Side-chain requirements of a nanobody designed against a Curtobacterium ABM domain protein

A site built from helices, strands and loops, with nonpolar side chains lying close to polar and charged ones, poses a problem of matching: a binder must fit an uneven surface while paying for any polar group it removes from water. The target here, an ABM domain-containing protein from an unclassified Curtobacterium, presented such a site. All structures and binding effects described below were inferred by computation, and none was observed experimentally.

Target sequence: MTELIVVVATLRPKQGSAEALSALVEQYVPVGQQDEGNLRYALHEAGEGILVMLEQWRDQQALEAHGANPAFTEFSTAAKDLLDGPLEVKVLRPRPLGDTAKGAL

Starting nanobody: QVQLVESGGGSVQAGGSLRLSCAASGKPIRSYIIGWFRQAPGKEREGVAALLALGHLPYYADSVKGRFTVSLDNAKNTVYLQMNSLKPEDTALYYCAATNIFKSFGPFSVDPDYWGQGTQVTVSA

Modelled complex:
């Protein structure tokens, strides 16, 4: 039985790099959305130029393939010079509760 | 259960290189954050490098950034730590550790699920 995987990725820009980081991420988003097994890949803003990606993947194998995709590697390498610290990633197992429309991603 | 076996330790002179291996058995390494930790005599154990295997995302302590590289061989279920430009202060017992990917992810876990037995690295001046 396949279990959906949710990912929260936080990108914190170096001082002075917020616009460059945003531009890089915006260019990558459509590319990441084409990876096999991607179900959601949605960019969000948190103040001070911080960006948060909310992702949904069909299973762990799909997420693994995403991480191994050269397009992601090129993106993450280019982003490294613009980030204050590493790309922050939380991998989450959904716990659906209540109304399906409200309690599951 | 997961078993972790480190290898590749040894003695080198300052400026030299070593590659450590952390071979996992029991479960796929992609289900874990693999951390490399070290402990020198009389010091507290510290995180050195980590790899979120599922996303191929490496993390490094400031003291080793630019000198050490983590990598993954999924077919061998093994994580490597390439250590270049070694210094005497890198002398320590090096451990790999595995933390489930669904636990809280910080730079280095303080409570990994599994530990290896360690491999000694000695760097002489």
């Amino acid at each position: 039985m396949t279990e959906l995987i949710v990912v929260v990725a936080t990108l914190r820009p170096k001082q002075g790099s917020a616009e460059a980081l945003s531009a890089l991420v915006e260019q990558y988003v459509p590319v990441g959305q084409q990876d096999e097994g991607n179900l959601r890949y949605a960019l969000h803003e948190a103040g001070e130029g911080i960006l948060v990606m909310l992702e949904q993947w069909r299973d762990q194998q799909a997420l693994e393939a995403h991480g191994a995709n050269p397009a992601f590697t090129e993106f993450s390498t280019a982003a490294k010079d613009l980030l204050d610290g590493p790309l922050e990633v939380k991998v989450l197992r959904p716990r659906p509760l209540g109304d399906t429309a409200k309690g599951a991603l | 259960q997961v078993q972790l076996v480190e290898s590749g330790g040894g003695s080198v002179q300052a400026g030299g290189s070593l590659r450590l291996s952390c071979a996992a058995s029991g479960k796929p390494i992609r289900s874990y954050i693999i951390g490399w930790f070290r402990q020198a005599p009389g010091k507290e154990r510290e995180g050195v490098a980590a790899l979120l295997a599922l996303g191929h995302l490496p993390y490094y302590a400031d003291s080793v950034k630019g000198r050490f590289t983590v990598s993954l061989d999924n077919a061998k279920n093994t994580v490597y730590l390439q250590m270049n430009s070694l210094k005497p202060e890198d002398t320590a017992l090096y451990y790999c550790a595995a933390t489930n990917i669904f636990k809280s992810f910080g730079p280095f876990s303080v409570d990994p699920d599994y530990w290896g037995q360690g491999t000694q690295v000695t760097v002489s001046a």

Residues were numbered sequentially along each chain, without an antibody numbering scheme. In the starting model, the nanobody's CDR2 lay against target helix residues from Gln60 to Phe72 and against Pro86, Leu87 and Val89, while CDR3 reached target Ile5 and the stretch from Val91 to Arg93. Each step made a mutation in the best nanobody so far, the template, and was judged against it.

In step 1, G55L in CDR2 greatly improved predicted binding. The glycine had only grazed target Gly67 and Phe72, whereas leucine rested against Leu63 and Phe72, probably filling a vacant hydrophobic space. Elsewhere, binder Ser31 gained a hydrogen bond to target Gln60, binder Asn74 lost one to Glu64, and binder His56 drew away from Gly67 and Ala68. This design became the template.

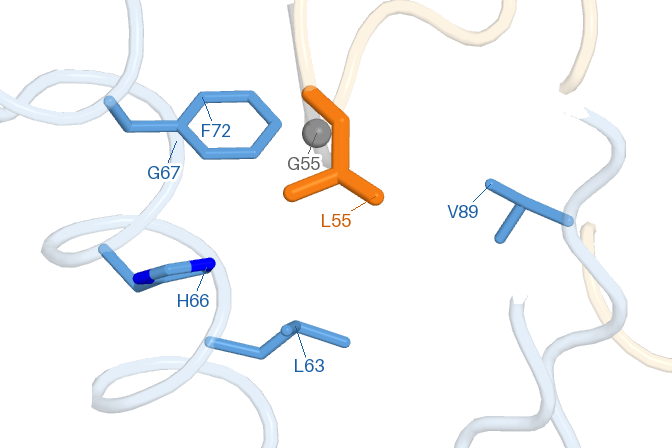
G55L near target Leu63, Gly67 and Phe72, with the old side chain in gray, the new one in orange and target residues in blue. These views use one predicted model apiece and draw its polar contacts as dashes; some don't hold up in repeat predictions, and the text doesn't count them.

Step 2, F102L in CDR3, was expected to hurt. Phenylalanine had covered target Ile5, Val91, Leu92 and Arg93; the smaller leucine no longer reached Ile5, and binder Ser31 lost its hydrogen bond. Nonpolar character alone seemed insufficient here.

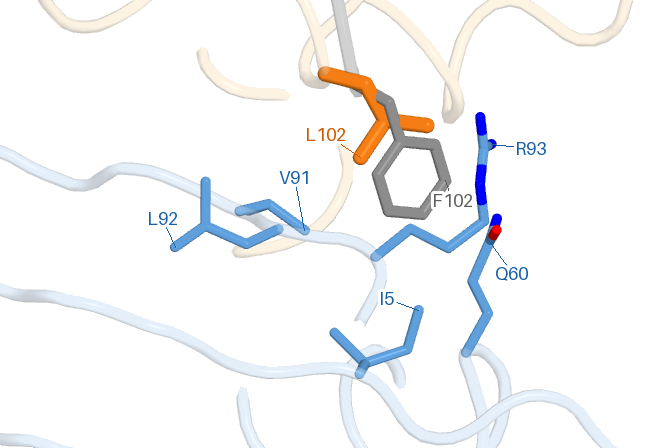
F102L with target Ile5, Val91, Leu92 and Arg93.

L57D, in CDR2, had a strongly negative predicted effect in step 3. Leucine had sat against target Phe72, Leu87 and Val89. Aspartate traded these contacts for a salt bridge to target Lys80, and binder Tyr59 lost its hydrogen bond to the Leu87 backbone. The ion pair was apparently poor compensation for uncovering a hydrophobic patch.

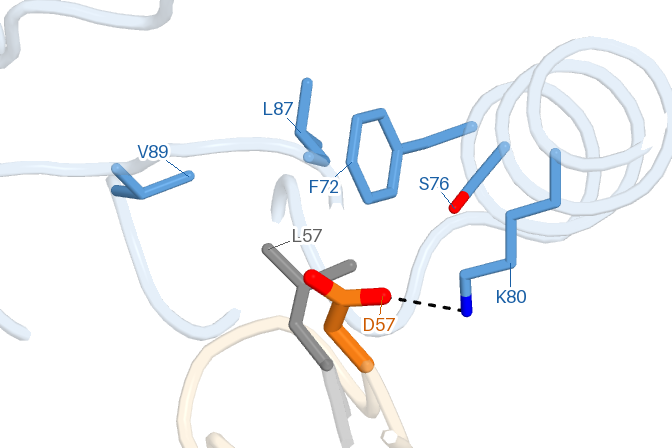
L57D with target Phe72, Lys80, Leu87 and Val89.

In step 4, F105W in CDR3 left predicted binding essentially unchanged. Both rings merely brushed target Lys90, so the larger one added no useful contact, and the template kept phenylalanine.

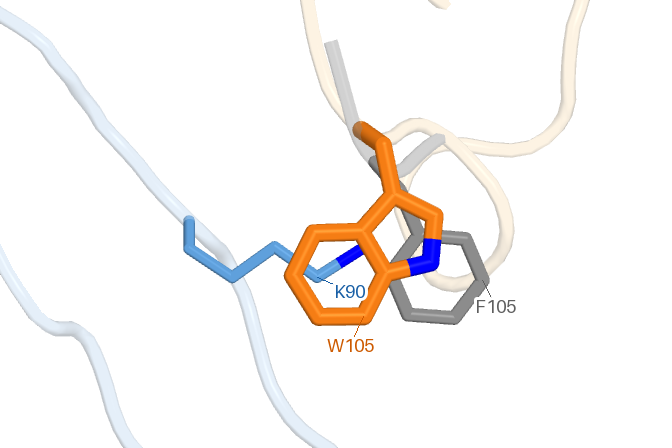
F105W beside target Lys90.

The L57M variant of step 5 was expected to be a weaker binder. Methionine retained target Leu87 and Val89 but lost Phe72, suggesting that a flexible, unbranched chain fitted this patch less well than leucine.

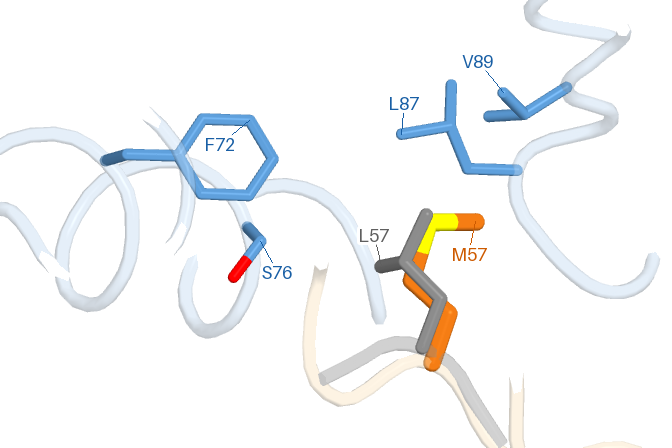
L57M with target Phe72, Leu87 and Val89.

Step 6 introduced L55F, and predicted binding was reduced. The ring kept leucine's contacts with target Leu63 and Phe72 and added His66, Gly67 and Val89. These wider contacts did not explain the result, although crowding against the helix was a possibility.

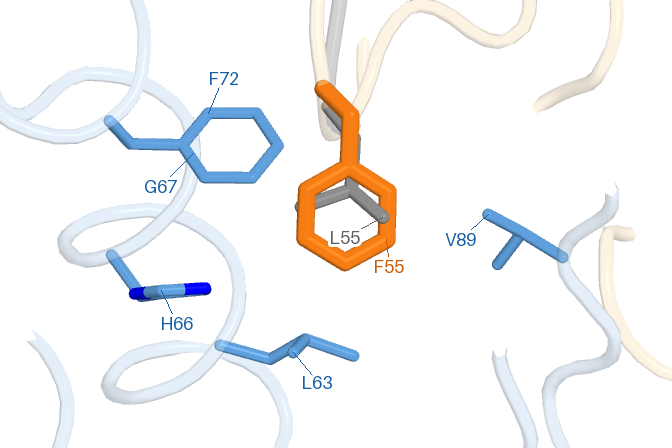
L55F among target Leu63, His66, Gly67, Phe72 and Val89.

In step 7, L57F was expected to hurt considerably. Phenylalanine kept target Leu87 but met Ser76 in place of Phe72 and Val89, and the hydrogen bond from binder Ser31 disappeared. The ring seemed unable to settle where leucine had.

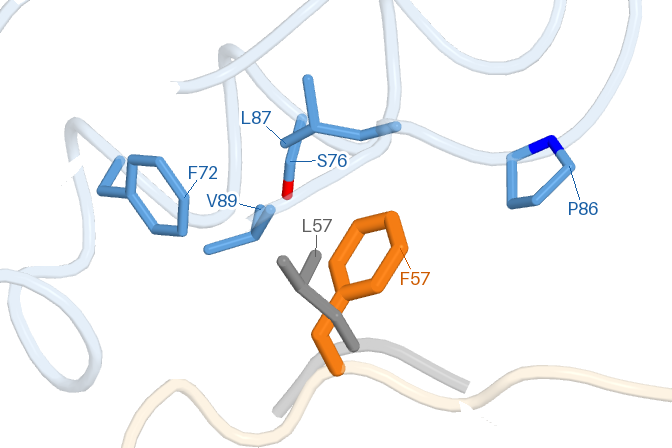
L57F with target Phe72, Ser76, Leu87 and Val89.

For F102T, in step 8, the predicted effect was negative. Threonine stayed against target Leu92 and Arg93 and formed a hydrogen bond to the latter, but gave up Ile5 and Val91. The new polar bond apparently did not repay the lost nonpolar contact.

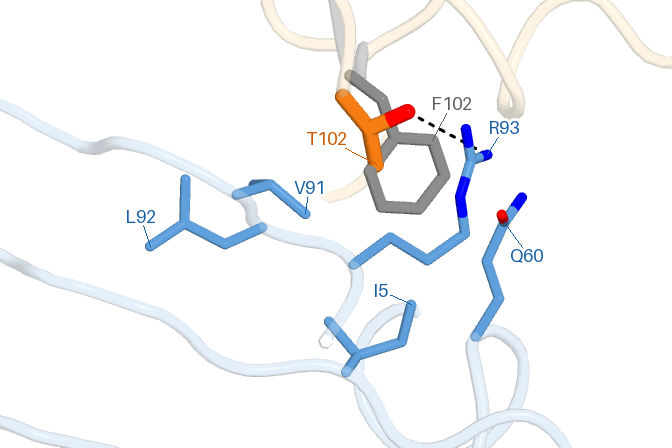
F102T with target Ile5, Val91, Leu92 and Arg93.

F102Y reduced predicted binding in step 9. Tyrosine retained target Val91, Leu92 and Arg93 but lost Ile5, perhaps because its hydroxyl was hard to accommodate beside that nonpolar residue.

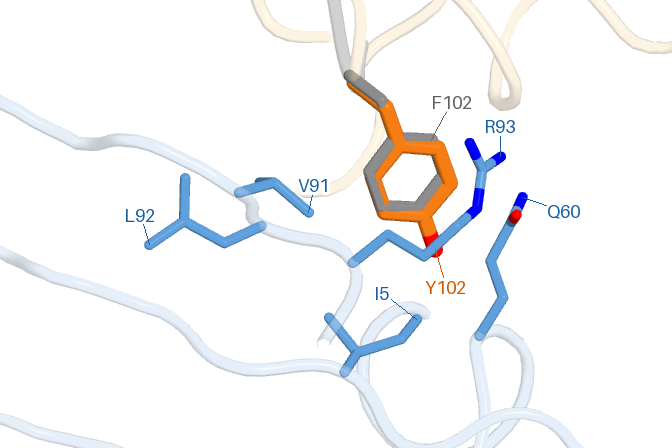
F102Y with target Ile5, Val91, Leu92 and Arg93.

Step 10, F105S, made no appreciable difference to predicted binding and was not retained. Serine skimmed target Lys90 just as phenylalanine had, implying that the ring contributed little directly.

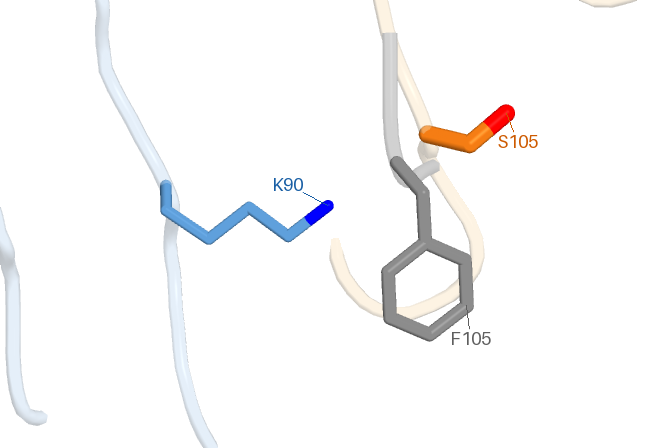
F105S beside target Lys90.

With F102W in step 11, the nanobody was expected to be a weaker binder. Tryptophan preserved the contacts with target Ile5, Val91, Leu92 and Arg93, and binder Leu55 gained one with Val89. The contacts offered no explanation, but showed that reaching Ile5 was not enough by itself.

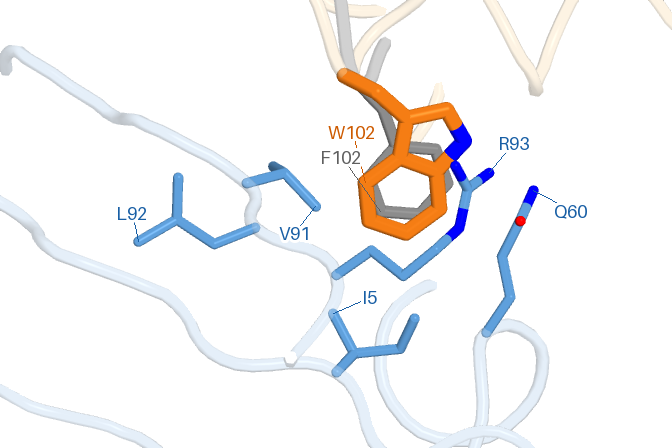
F102W with target Ile5, Val91, Leu92 and Arg93.

In step 12, F105N sharply reduced predicted binding. Asparagine lay more closely against target Lys90 than phenylalanine had, while binder Ser31 lost its hydrogen bond to Gln60 and binder Leu54 lost contact with Leu63. Since serine had been tolerated, neither polarity nor removal of the ring was a likely cause; the losses in other loops hinted at a wider shift of the interface.

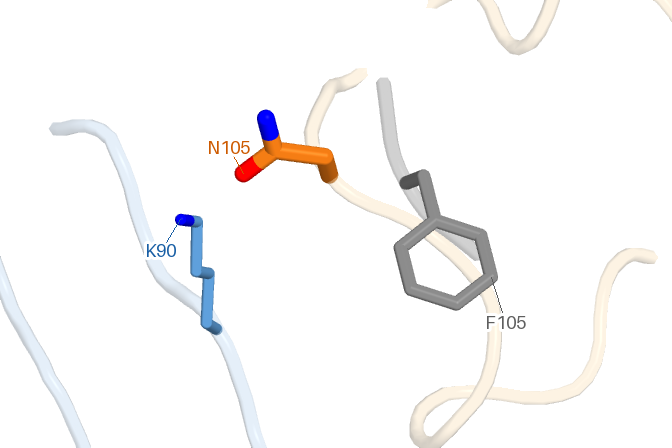
F105N beside target Lys90.

The predicted effect of L55I, in step 13, was negative. Isoleucine kept target Leu63 but exchanged Phe72 for Val89. Binder Tyr59 also lost its hydrogen bond to the target backbone, and binder Arg30 no longer lay along target Glu64. Because the two side chains are isomers, the position of the branch probably mattered.

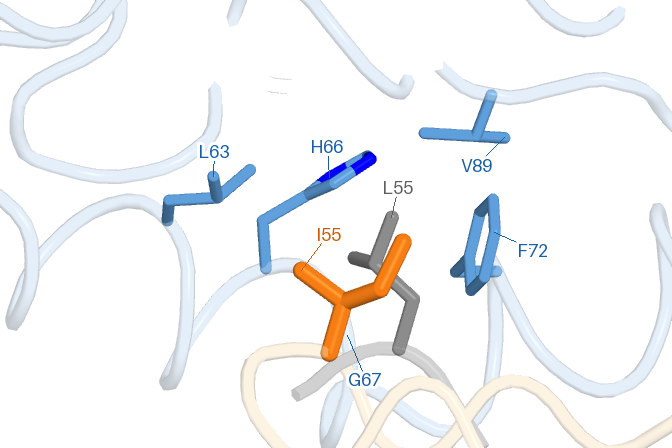
L55I with target Leu63, Phe72 and Val89.

Step 14 introduced R30L in CDR1, and predicted binding was improved. Arginine had lain along target Glu64 and formed a salt bridge with it. Leucine kept the contact without the charge, while binder Leu54 lost its own contact with Glu64. The gain was not evident from these contacts, although a salt bridge can return little once the costs of desolvating and ordering an arginine are paid. The template became G55L+R30L.

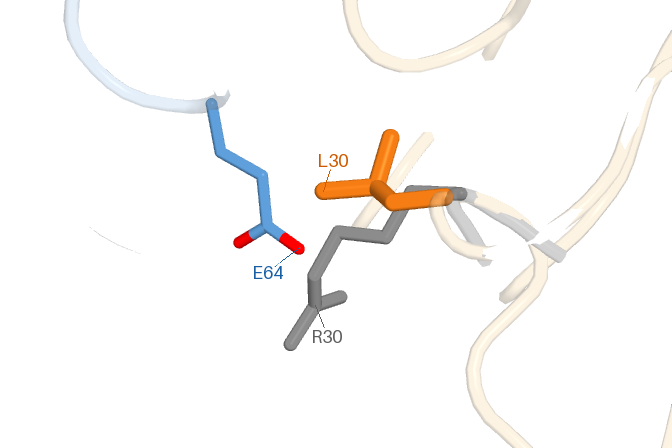
R30L beside target Glu64.

The L55Y variant of step 15 was expected to be a much weaker binder. In this template leucine touched target Leu63, Phe72 and Val89; tyrosine kept them and added a hydrogen bond to target Glu55. Binder Leu54 regained Glu64, but in CDR3, Ile101 lost target Val91 and Phe105 lost a backbone hydrogen bond to Lys90. Accommodating the longer side chain may have displaced the nanobody.

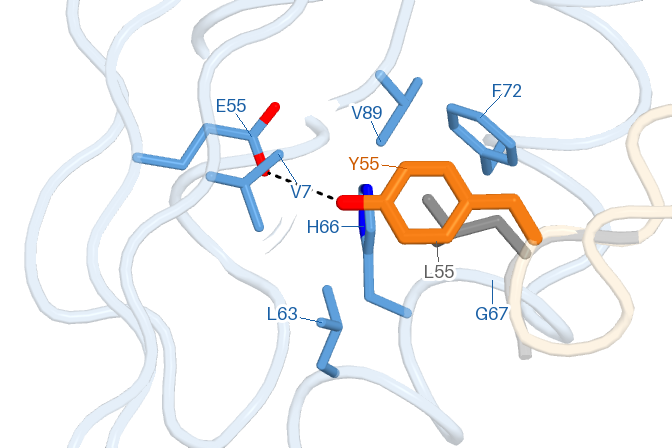
L55Y among target Glu55, Leu63, Phe72 and Val89.

In step 16, H56R in CDR2 was expected to help. Histidine had made only glancing contact with target Gly67, whereas arginine rested on Ala68. Its longer reach onto the helix plausibly outweighed the loss of the backbone hydrogen bond between binder Phe105 and target Lys90. The mutation was carried into the template.

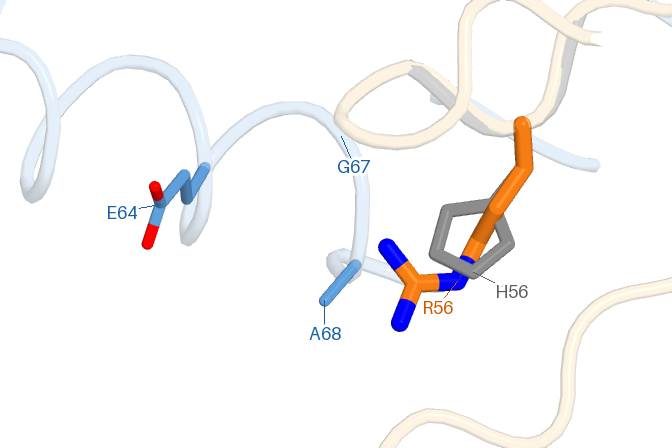
H56R with target Glu64, Gly67 and Ala68.

Step 17 applied F105W to this template, and predicted binding stayed about the same. Tryptophan turned a marginal contact with target Lys90 into a fuller one, and binder Ser104 gained a backbone hydrogen bond to that residue. These additions brought no evident net benefit, and the template was left as it was.

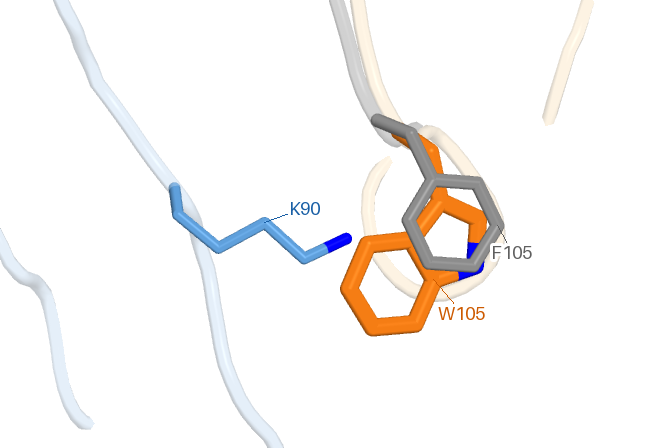
F105W and target Lys90.

The best design overall was R30L+G55L+H56R. It was expected to be a much stronger binder than the starting nanobody, and its interface was modelled with confidence.

Final nanobody: QVQLVESGGGSVQAGGSLRLSCAASGKPILSYIIGWFRQAPGKEREGVAALLALLRLPYYADSVKGRFTVSLDNAKNTVYLQMNSLKPEDTALYYCAATNIFKSFGPFSVDPDYWGQGTQVTVSA

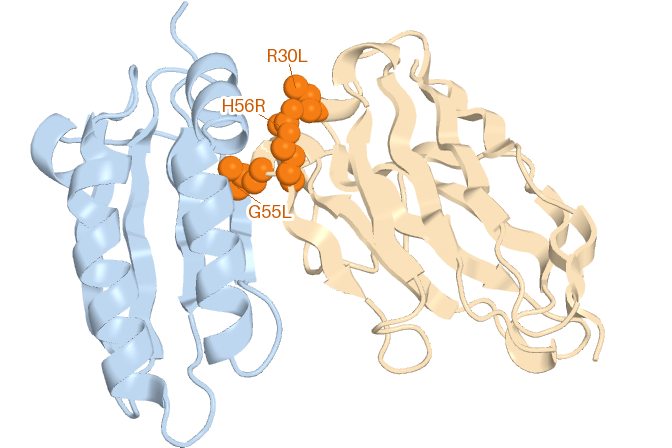
The whole final complex, with the target in pale blue, the binder in pale orange and the side chains changed by R30L+G55L+H56R as orange spheres.

Taken together, the predictions favored closely fitted nonpolar side chains at binder positions 55, 57 and 102. Leucine was preferred at 55, against target Leu63 and Phe72, and at 57, against Phe72 and Leu87. Phenylalanine at 102, spanning target Ile5 and Val91 to Arg93, outperformed every replacement tried. Around these, the predictions favored leucine over arginine at 30, beside target Glu64, and arginine over histidine at 56, on Ala68.

The modelled interface also included hydrogen bonds from binder Ser31 to target Gln60 and from binder Tyr59 to the Leu87 backbone, along with nonpolar contacts from binder Leu52, Leu54 and Ile101, although none of these positions was varied. Position 105 accepted phenylalanine, tryptophan or serine, but not asparagine. The predictions argued against glycine, isoleucine or an aromatic ring at 55, and against aspartate, methionine or phenylalanine at 57. More generally, they disfavored gaining a salt bridge or hydrogen bond at the expense of hydrophobic fit.